The binder covered a surface formed by a helical stretch of the target, the loop that follows it and a nearby strand. The target was a DUF5659 domain-containing protein from a Thorarchaeota archaeon, and the binder was an antibody Fv. All structures and binding effects here were computed, and experiments might show something different.

Target sequence: MESYKTSDIVLAAYLRLSGCQIIGIEKEGRQGTFVFASVDESLIRTFGLGNATVEPVAFHGAIRQLTTSVRLVDA

Starting design: VH: EVQLVESGGGLVQPGGSLRLSCAASGFTSSNYADHWVRQAPGKGLEWVASIFTWIGLPSYADSVKGRFTISADTSKNTAYLQMNSLRAEDTAVYYCARIEFSDGDSGYLQPSDIYWGQGTLVTVSS VL: DIQMTQSPSSLSASVGDRVTITCRASQSIDDYLAWYQQKPGKAPKLLIYSASTLRSGVPSRFSGSRSGTDFTLTISSLQPEDFATYYCQQLRLPSTFGQGTKVEIK

Folding the sequences together gives this model.
Amino acid sequence: MESYKTSDIVLAAYLRLSGCQIIGIEKEGRQGTFVFASVDESLIRTFGLGNATVEPVAFHGAIRQLTTSVRLVDA
Amino acid sequence: EVQLVESGGGLVQPGGSLRLSCAASGFTSSNYADHWVRQAPGKGLEWVASIFTWIGLPSYADSVKGRFTISADTSKNTAYLQMNSLRAEDTAVYYCARIEFSDGDSGYLQPSDIYWGQGTLVTVSS
Amino acid sequence: DIQMTQSPSSLSASVGDRVTITCRASQSIDDYLAWYQQKPGKAPKLLIYSASTLRSGVPSRFSGSRSGTDFTLTISSLQPEDFATYYCQQLRLPSTFGQGTKVEIK
Repeated sequence: MESYKTSDIVLAAYLRLSGCQIIGIEKEGRQGTFVFASVDESLIRTFGLGNATVEPVAFHGAIRQLTTSVRLVDA
Repeated sequence: EVQLVESGGGLVQPGGSLRLSCAASGFTSSNYADHWVRQAPGKGLEWVASIFTWIGLPSYADSVKGRFTISADTSKNTAYLQMNSLRAEDTAVYYCARIEFSDGDSGYLQPSDIYWGQGTLVTVSS
Repeated sequence: DIQMTQSPSSLSASVGDRVTITCRASQSIDDYLAWYQQKPGKAPKLLIYSASTLRSGVPSRFSGSRSGTDFTLTISSLQPEDFATYYCQQLRLPSTFGQGTKVEIK
């Protein structure tokens, strides 16, 4: 089981709404990298091809939650 | 009206374990963090641990890392603090606190109101 | 970790005096600061959140302000019920409290 890291908050919100579990946030300065326990590669492919869909209100909420989490973590 | 109620404190020997509970009622927000804060007799407030319920990530004070585990059961609206390998210096009143977060114009959530329970005493003594 | 330096450790003042308590953060905490009042044997009581927002039901003689990493709690006219210990808390993670300020009424 391999962890997956991304600093792309749009992808991170999509992965979270798709049920992937965040296990950490790595921070360098103001930039946060989300660490997921594992991610099915099909989700990454779907996102990369422009085929990902989300419910808009949930997505907006996820973006705000993740942005806030990065701000709260001390460097 | 909102309420936080701690339970699970008591007398325990060094090296022992206790599990504290913080039962919440009357809250309507889904964006919150639960904290444990302790106060040794005659001393100031010391933050112990936090968990942000939207992401489930815990954070701990250095003094308790590896010995204490914070968790939350959102279906029961309850936070827990599992305390293992207890030491005399862990003797304190333990409070739970809930920090609510609200939307602002800034693109991220802001801390807003903060609620406290009345505390539960943990005594670690032979 | 973010250190919170609170001053003074204690003070004595008369009813009607203006009292100022300060907390300095060792790095930026934005507005993630709360002020509490605590009386012996009681849980802390929130006075101010988000650095400057007065909690509903708290008397208007209490106010909070921020200048960069310096935060101030002001009691504009001290009342007998205001003798207590006051704490600041920064709410980033790991969170930290100031060491407290004991306010005694002369």

Numbering runs sequentially along each chain, without an antibody scheme, and binder residues are labeled heavy or light. At the start, the heavy chain's CDR-H2 and CDR-H3 loops lay against the target helix from Arg64 to Leu72, while the light chain met target Arg71 through Asp74.

## Light Tyr32 to Asp

When light Tyr32 to Asp was modeled, the stability of the complex was essentially unaffected. This CDR-L1 position traded packing on target Leu72 for a salt bridge to target Arg71, which lost its hydrogen bond with heavy Tyr108. Gains and losses may have canceled, and the mutation was not kept.

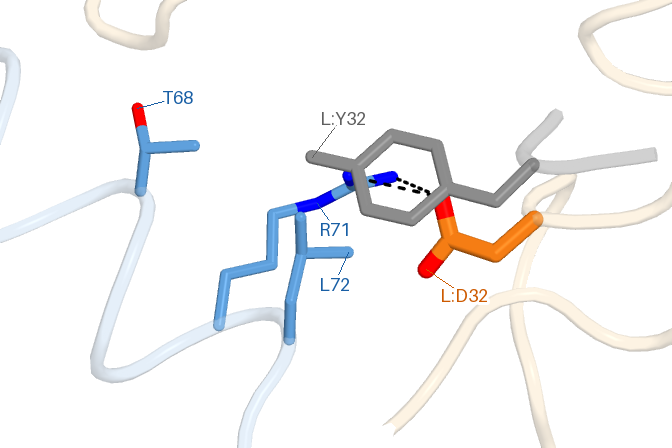
Light Tyr32 (gray) to Asp (orange), with target Thr68, Arg71 and Leu72 in blue. Throughout, dashed lines are the polar contacts of just the one model drawn; the text goes by what most predictions agree on, which may be fewer bonds.

## Heavy Phe101 to Met

Between the starting design and the heavy Phe101 to Met variant, neither was predicted to bind better. The CDR-H3 ring had rested on target Thr68 and Leu72, which methionine only grazed. Another hydrophobic side chain thus seemed tolerable, but phenylalanine stayed.

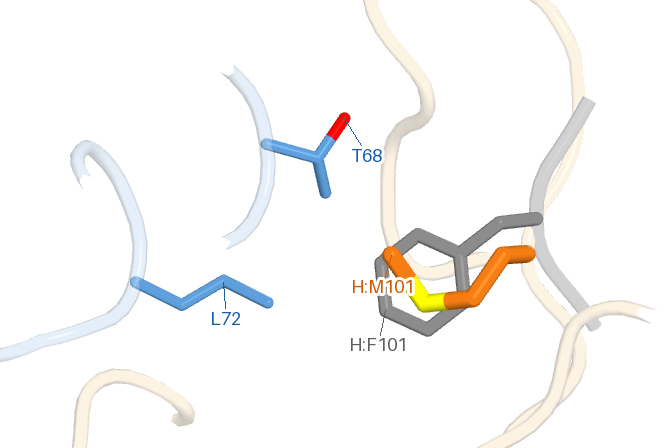
Heavy Phe101 to Met, with target Thr68 and Leu72.

## Heavy Gly107 to Tyr

The heavy Gly107 to Tyr variant was expected to bind about as tightly as the starting design. Glycine had only brushed target Arg64 and Thr67, whereas tyrosine packed against target Ile63 and Thr67 and made a backbone hydrogen bond to the latter. Packing lost elsewhere on target Thr68 may have offset this, and glycine was retained.

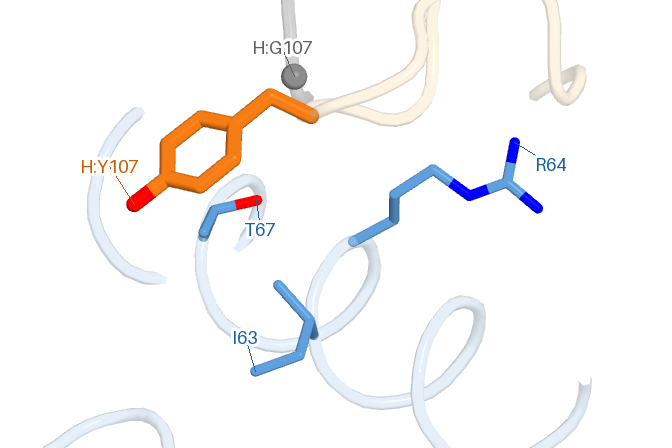
Heavy Gly107 to Tyr, with target Ile63, Arg64 and Thr67.

## Heavy Phe101 to Arg

The binder carrying heavy Phe101 to Arg underperformed the starting design in predicted binding. Arginine still lay against target Leu72 but no longer against Thr68. A charged group was probably a poor fit where nonpolar methionine had been tolerated.

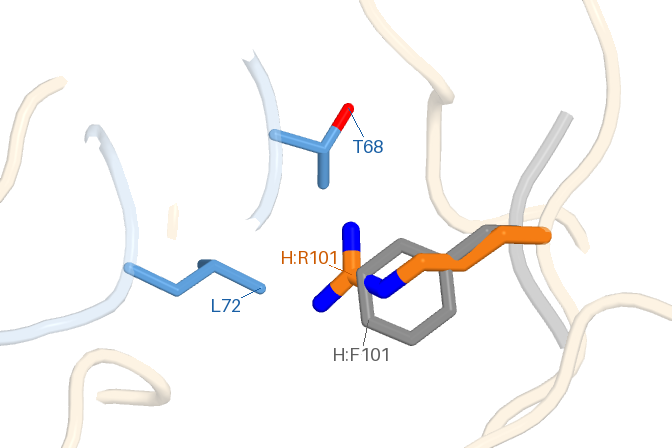
Heavy Phe101 to Arg, with target Thr68 and Leu72.

## Heavy Tyr108 to Leu

Modeling heavy Tyr108 to Leu left the complex about as stable as before. Leucine preserved the CDR-H3 packing against target Thr67, Thr68 and Arg71 but lost the hydrogen bond to Arg71, suggesting that this bond contributed little. The starting design remained the best so far.

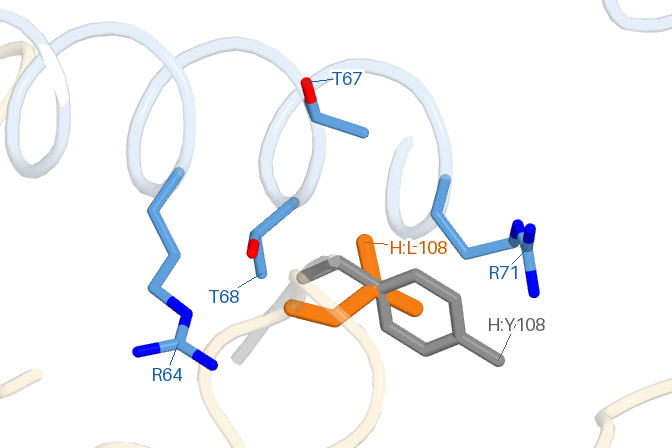
Heavy Tyr108 to Leu, with target Arg64, Thr67, Thr68 and Arg71.

## Light Asp30 to Trp

Of the starting design and the light Asp30 to Trp variant, the better predicted binder was the variant. In CDR-L1, a salt bridge to target Arg71 gave way to packing against the same residue, and heavy Gly107 gained a backbone hydrogen bond to target Thr67. An indole ring can cover arginine's long side chain and flat guanidinium group, which may have been worth more than pairing charges in competition with water. The mutation was carried forward.

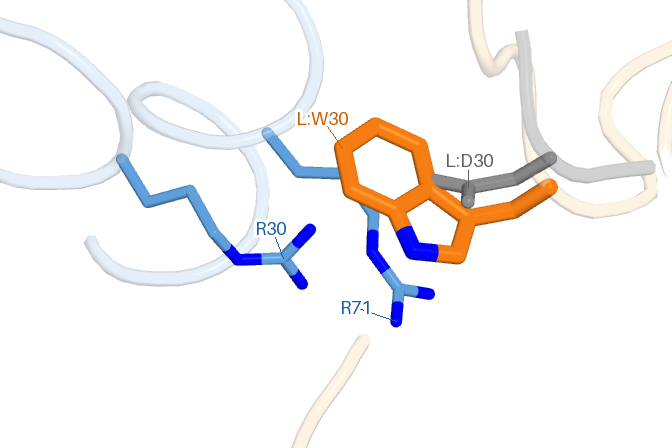
Light Asp30 to Trp, with target Arg30 and Arg71.

## Heavy Phe52 to Val

The heavy Phe52 to Val variant was expected to bind more tightly than the best design so far. Phenylalanine in CDR-H2 had pressed against target Leu72, which valine scarcely reached, but heavy Trp54 now packed against target Thr68 and Leu72. The smaller residue perhaps gave the tryptophan room to settle onto the helix. Valine was kept alongside light Trp30.

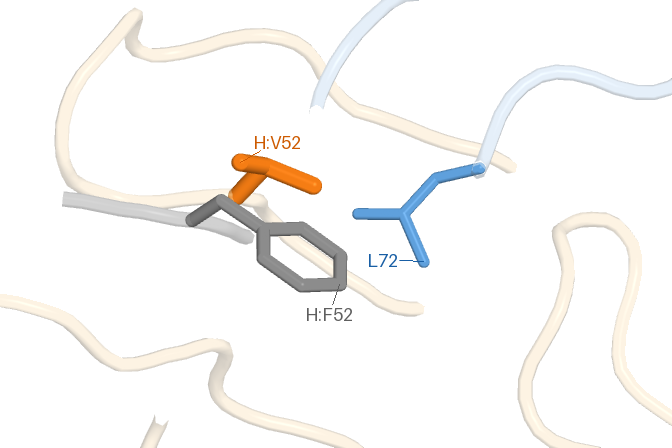
Heavy Phe52 to Val, with target Leu72.

## Heavy Trp54 to Lys and light Arg92 to Gln

With heavy Trp54 to Lys and light Arg92 to Gln, the binder fell far short of the best design so far in predicted binding. Lysine kept a backbone hydrogen bond to target Arg16 and packing on Gln65, but lost tryptophan's packing on target Thr68 and Leu72 and its hydrogen bonds to Gln65 and Ser69. In CDR-L3, glutamine lay against target Leu72 but lacked arginine's hydrogen bonds to the target backbone at Arg71 and Val73. Either loss could have mattered, and neither mutation was tested alone or kept.

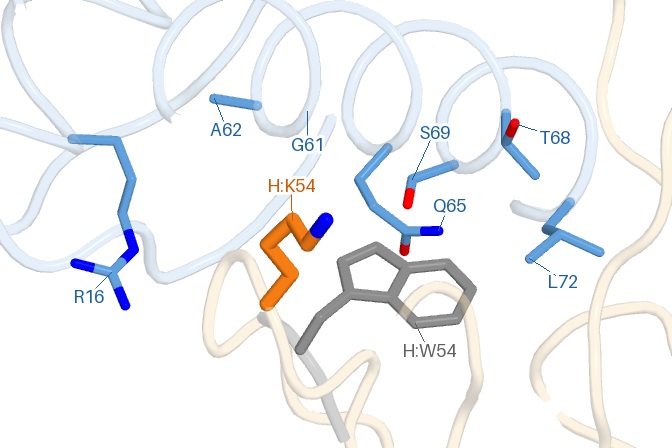
Heavy Trp54 to Lys, with target residues including Arg16, Gln65, Thr68, Ser69 and Leu72.

## Light Trp30 to Ser

When light Trp30 to Ser was modeled, the complex was destabilized. Serine made a hydrogen bond to target Arg71 in place of tryptophan's packing, and light Tyr32 also lost its packing on that arginine. As with aspartate, a small polar partner appeared less useful than a broad ring.

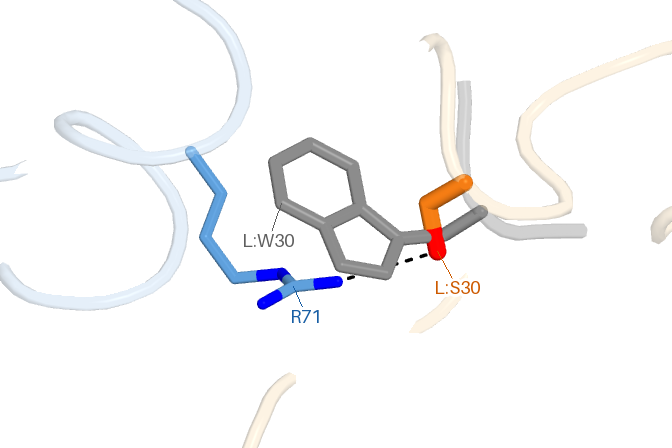
Light Trp30 to Ser, with target Arg71.

## Light Tyr32 to Asp in a new background

Between the best design so far and its light Tyr32 to Asp variant, predicted binding favored the former. Tyrosine now packed against both target Arg71 and Leu72. Aspartate again formed a salt bridge to Arg71, but light Trp30 lost its contact with that residue. A previously neutral mutation had become costly, possibly because the two rings worked together.

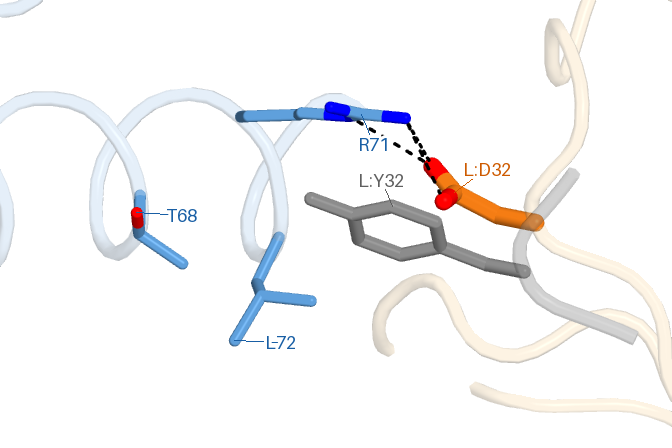
Light Tyr32 to Asp, with target Thr68, Arg71 and Leu72.

## Heavy Asp103 to Trp

The heavy Asp103 to Trp variant was expected to bind less tightly than the best design so far. Tryptophan lay against target Gly61 and Arg64 but gave up the CDR-H3 salt bridge to Arg64. The exchange that had helped at target Arg71 did not transfer, suggesting that charge mattered more at this arginine.

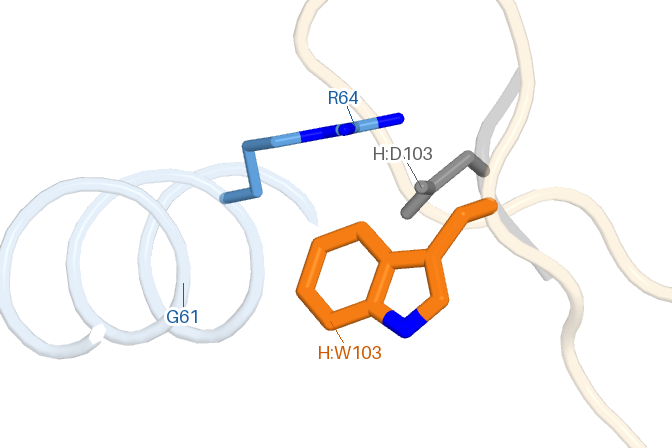
Heavy Asp103 to Trp, with target Gly61 and Arg64.

## Light Tyr32 to Thr

The binder carrying light Tyr32 to Thr trailed the best design so far in computed binding. Threonine made no lasting contact with the target, probably being too short to replace the ring against Arg71 and Leu72.

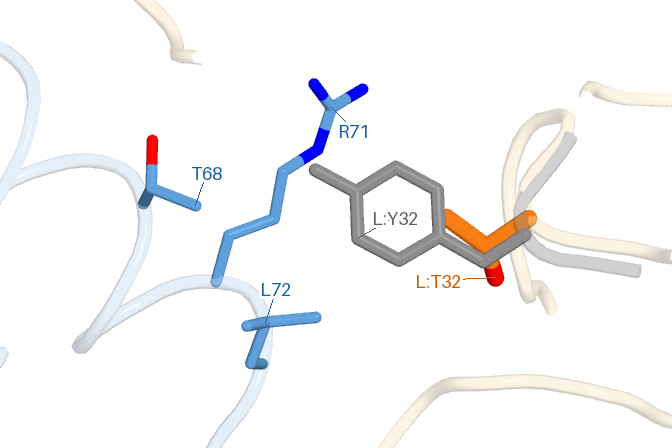
Light Tyr32 to Thr, with target Thr68, Arg71 and Leu72.

## Heavy Leu109 to Gly

Heavy Leu109 to Gly destabilized the modeled complex. The backbone hydrogen bond from this CDR-H3 position to target Thr68 survived, but packing against target Arg64, Gln65 and Thr68 vanished. Even these polar residues apparently offered useful surface for a hydrophobic side chain.

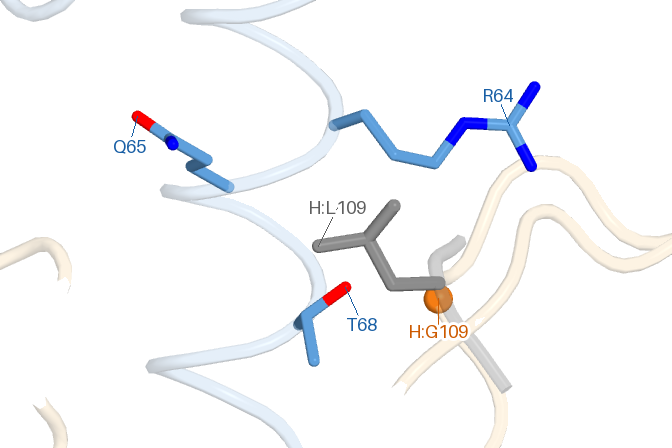
Heavy Leu109 to Gly, with target Arg64, Gln65 and Thr68.

## Heavy Phe101 to Gln

Of the heavy Phe101 to Gln variant and the best design so far, the latter was by far the better predicted binder. Glutamine lost the ring's contact with target Leu72 and only skimmed Thr68. Similarly sized methionine had been tolerated with little contact, albeit in an earlier background, so polarity was a plausible cause.

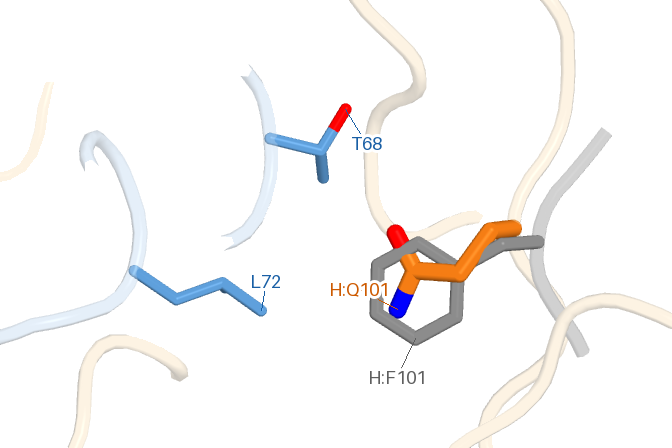
Heavy Phe101 to Gln, with target Thr68 and Leu72.

## Heavy Gly107 to Pro

The heavy Gly107 to Pro variant was expected to bind about as tightly as the best design so far. Both residues made the backbone hydrogen bond to target Thr67. As with tyrosine, the side chain seemed to matter little, and glycine stayed.

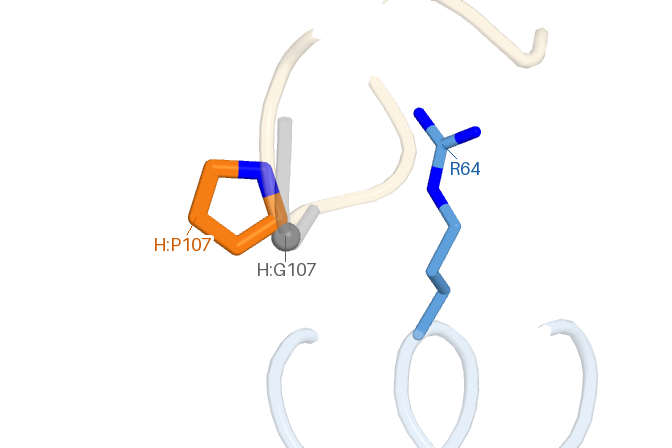
Heavy Gly107 to Pro, with target Arg64.

## Heavy Asp105 to Thr

The binder carrying heavy Asp105 to Thr roughly matched the best design so far in predicted binding. Either residue made only glancing contact with target Arg64, so this CDR-H3 charge probably added little. The mutation was not adopted.

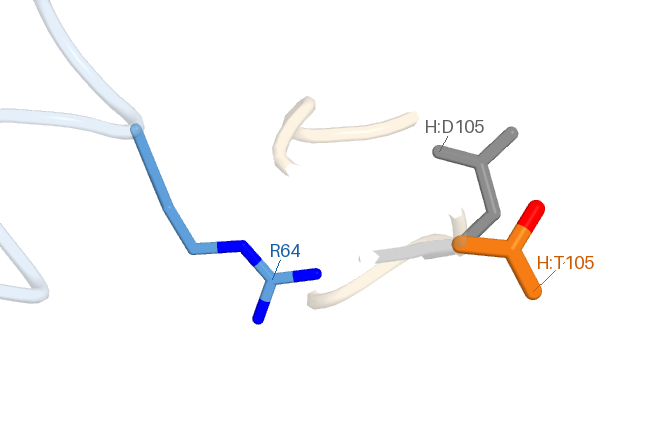
Heavy Asp105 to Thr, with target Arg64.

## Heavy Ala33 to Val and heavy Val52 to Ile

When heavy Ala33 to Val and heavy Val52 to Ile were modeled together, the complex was stabilized. In CDR-H1, the new valine lightly touched target Leu72, where alanine had made no lasting contact, and isoleucine turned a faint contact with Leu72 into packing. Heavy Ile55 also gained packing on target Arg16, while heavy Leu57 lost it on target Gly24. The slightly larger side chains may have filled space without displacing heavy Trp54, though neither could be credited alone. Both were kept.

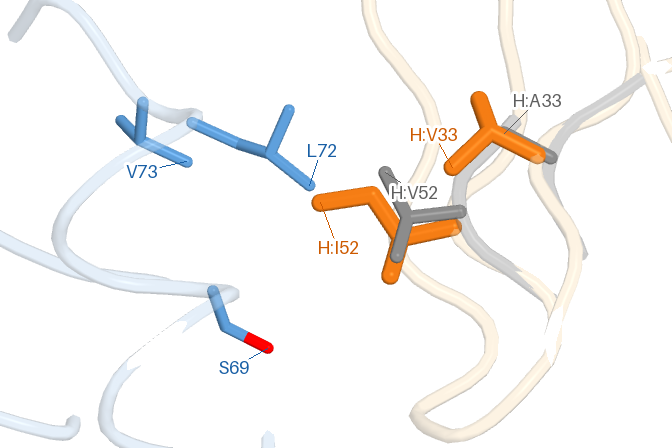
Heavy Ala33 to Val and heavy Val52 to Ile, with target Ser69, Leu72 and Val73.

## What the predictions favored

The best design overall carried light Trp30, heavy Val33 and heavy Ile52. It was predicted to bind far better than the starting design, with a confidently modeled interface.

Final design: VH: EVQLVESGGGLVQPGGSLRLSCAASGFTSSNYVDHWVRQAPGKGLEWVASIITWIGLPSYADSVKGRFTISADTSKNTAYLQMNSLRAEDTAVYYCARIEFSDGDSGYLQPSDIYWGQGTLVTVSS VL: DIQMTQSPSSLSASVGDRVTITCRASQSIWDYLAWYQQKPGKAPKLLIYSASTLRSGVPSRFSGSRSGTDFTLTISSLQPEDFATYYCQQLRLPSTFGQGTKVEIK

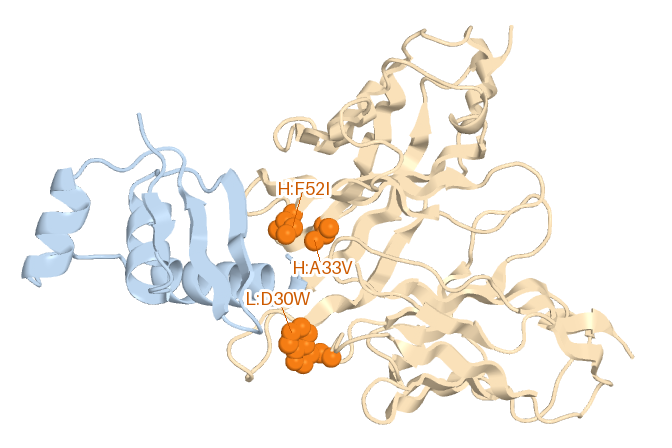
The final complex, with the target pale blue, the binder pale orange and side chains that differ from the start as orange spheres.

The predictions favored hydrophobic cover over target Thr68 and Leu72, supplied by heavy Trp54 and a nonpolar residue at heavy 101, with heavy Leu109 extending it along the helix. At heavy 52, a branched aliphatic side chain was preferred to phenylalanine. Target Arg71 was best served by aromatic rings at light 30 and 32, whereas near target Arg64, aspartate at heavy 103 was preferred to tryptophan, although its salt bridge was not among the final contacts. Light Arg92 and Leu93 held the target backbone from Arg71 to Asp74 through hydrogen bonds whose separate value was untested.

Heavy 105, 107 and 108 tolerated the mutations tried without gain. The predictions disfavored polar or charged residues at heavy 101, small replacements for the two light-chain rings or heavy Leu109, and the combined loss of heavy Trp54 and light Arg92.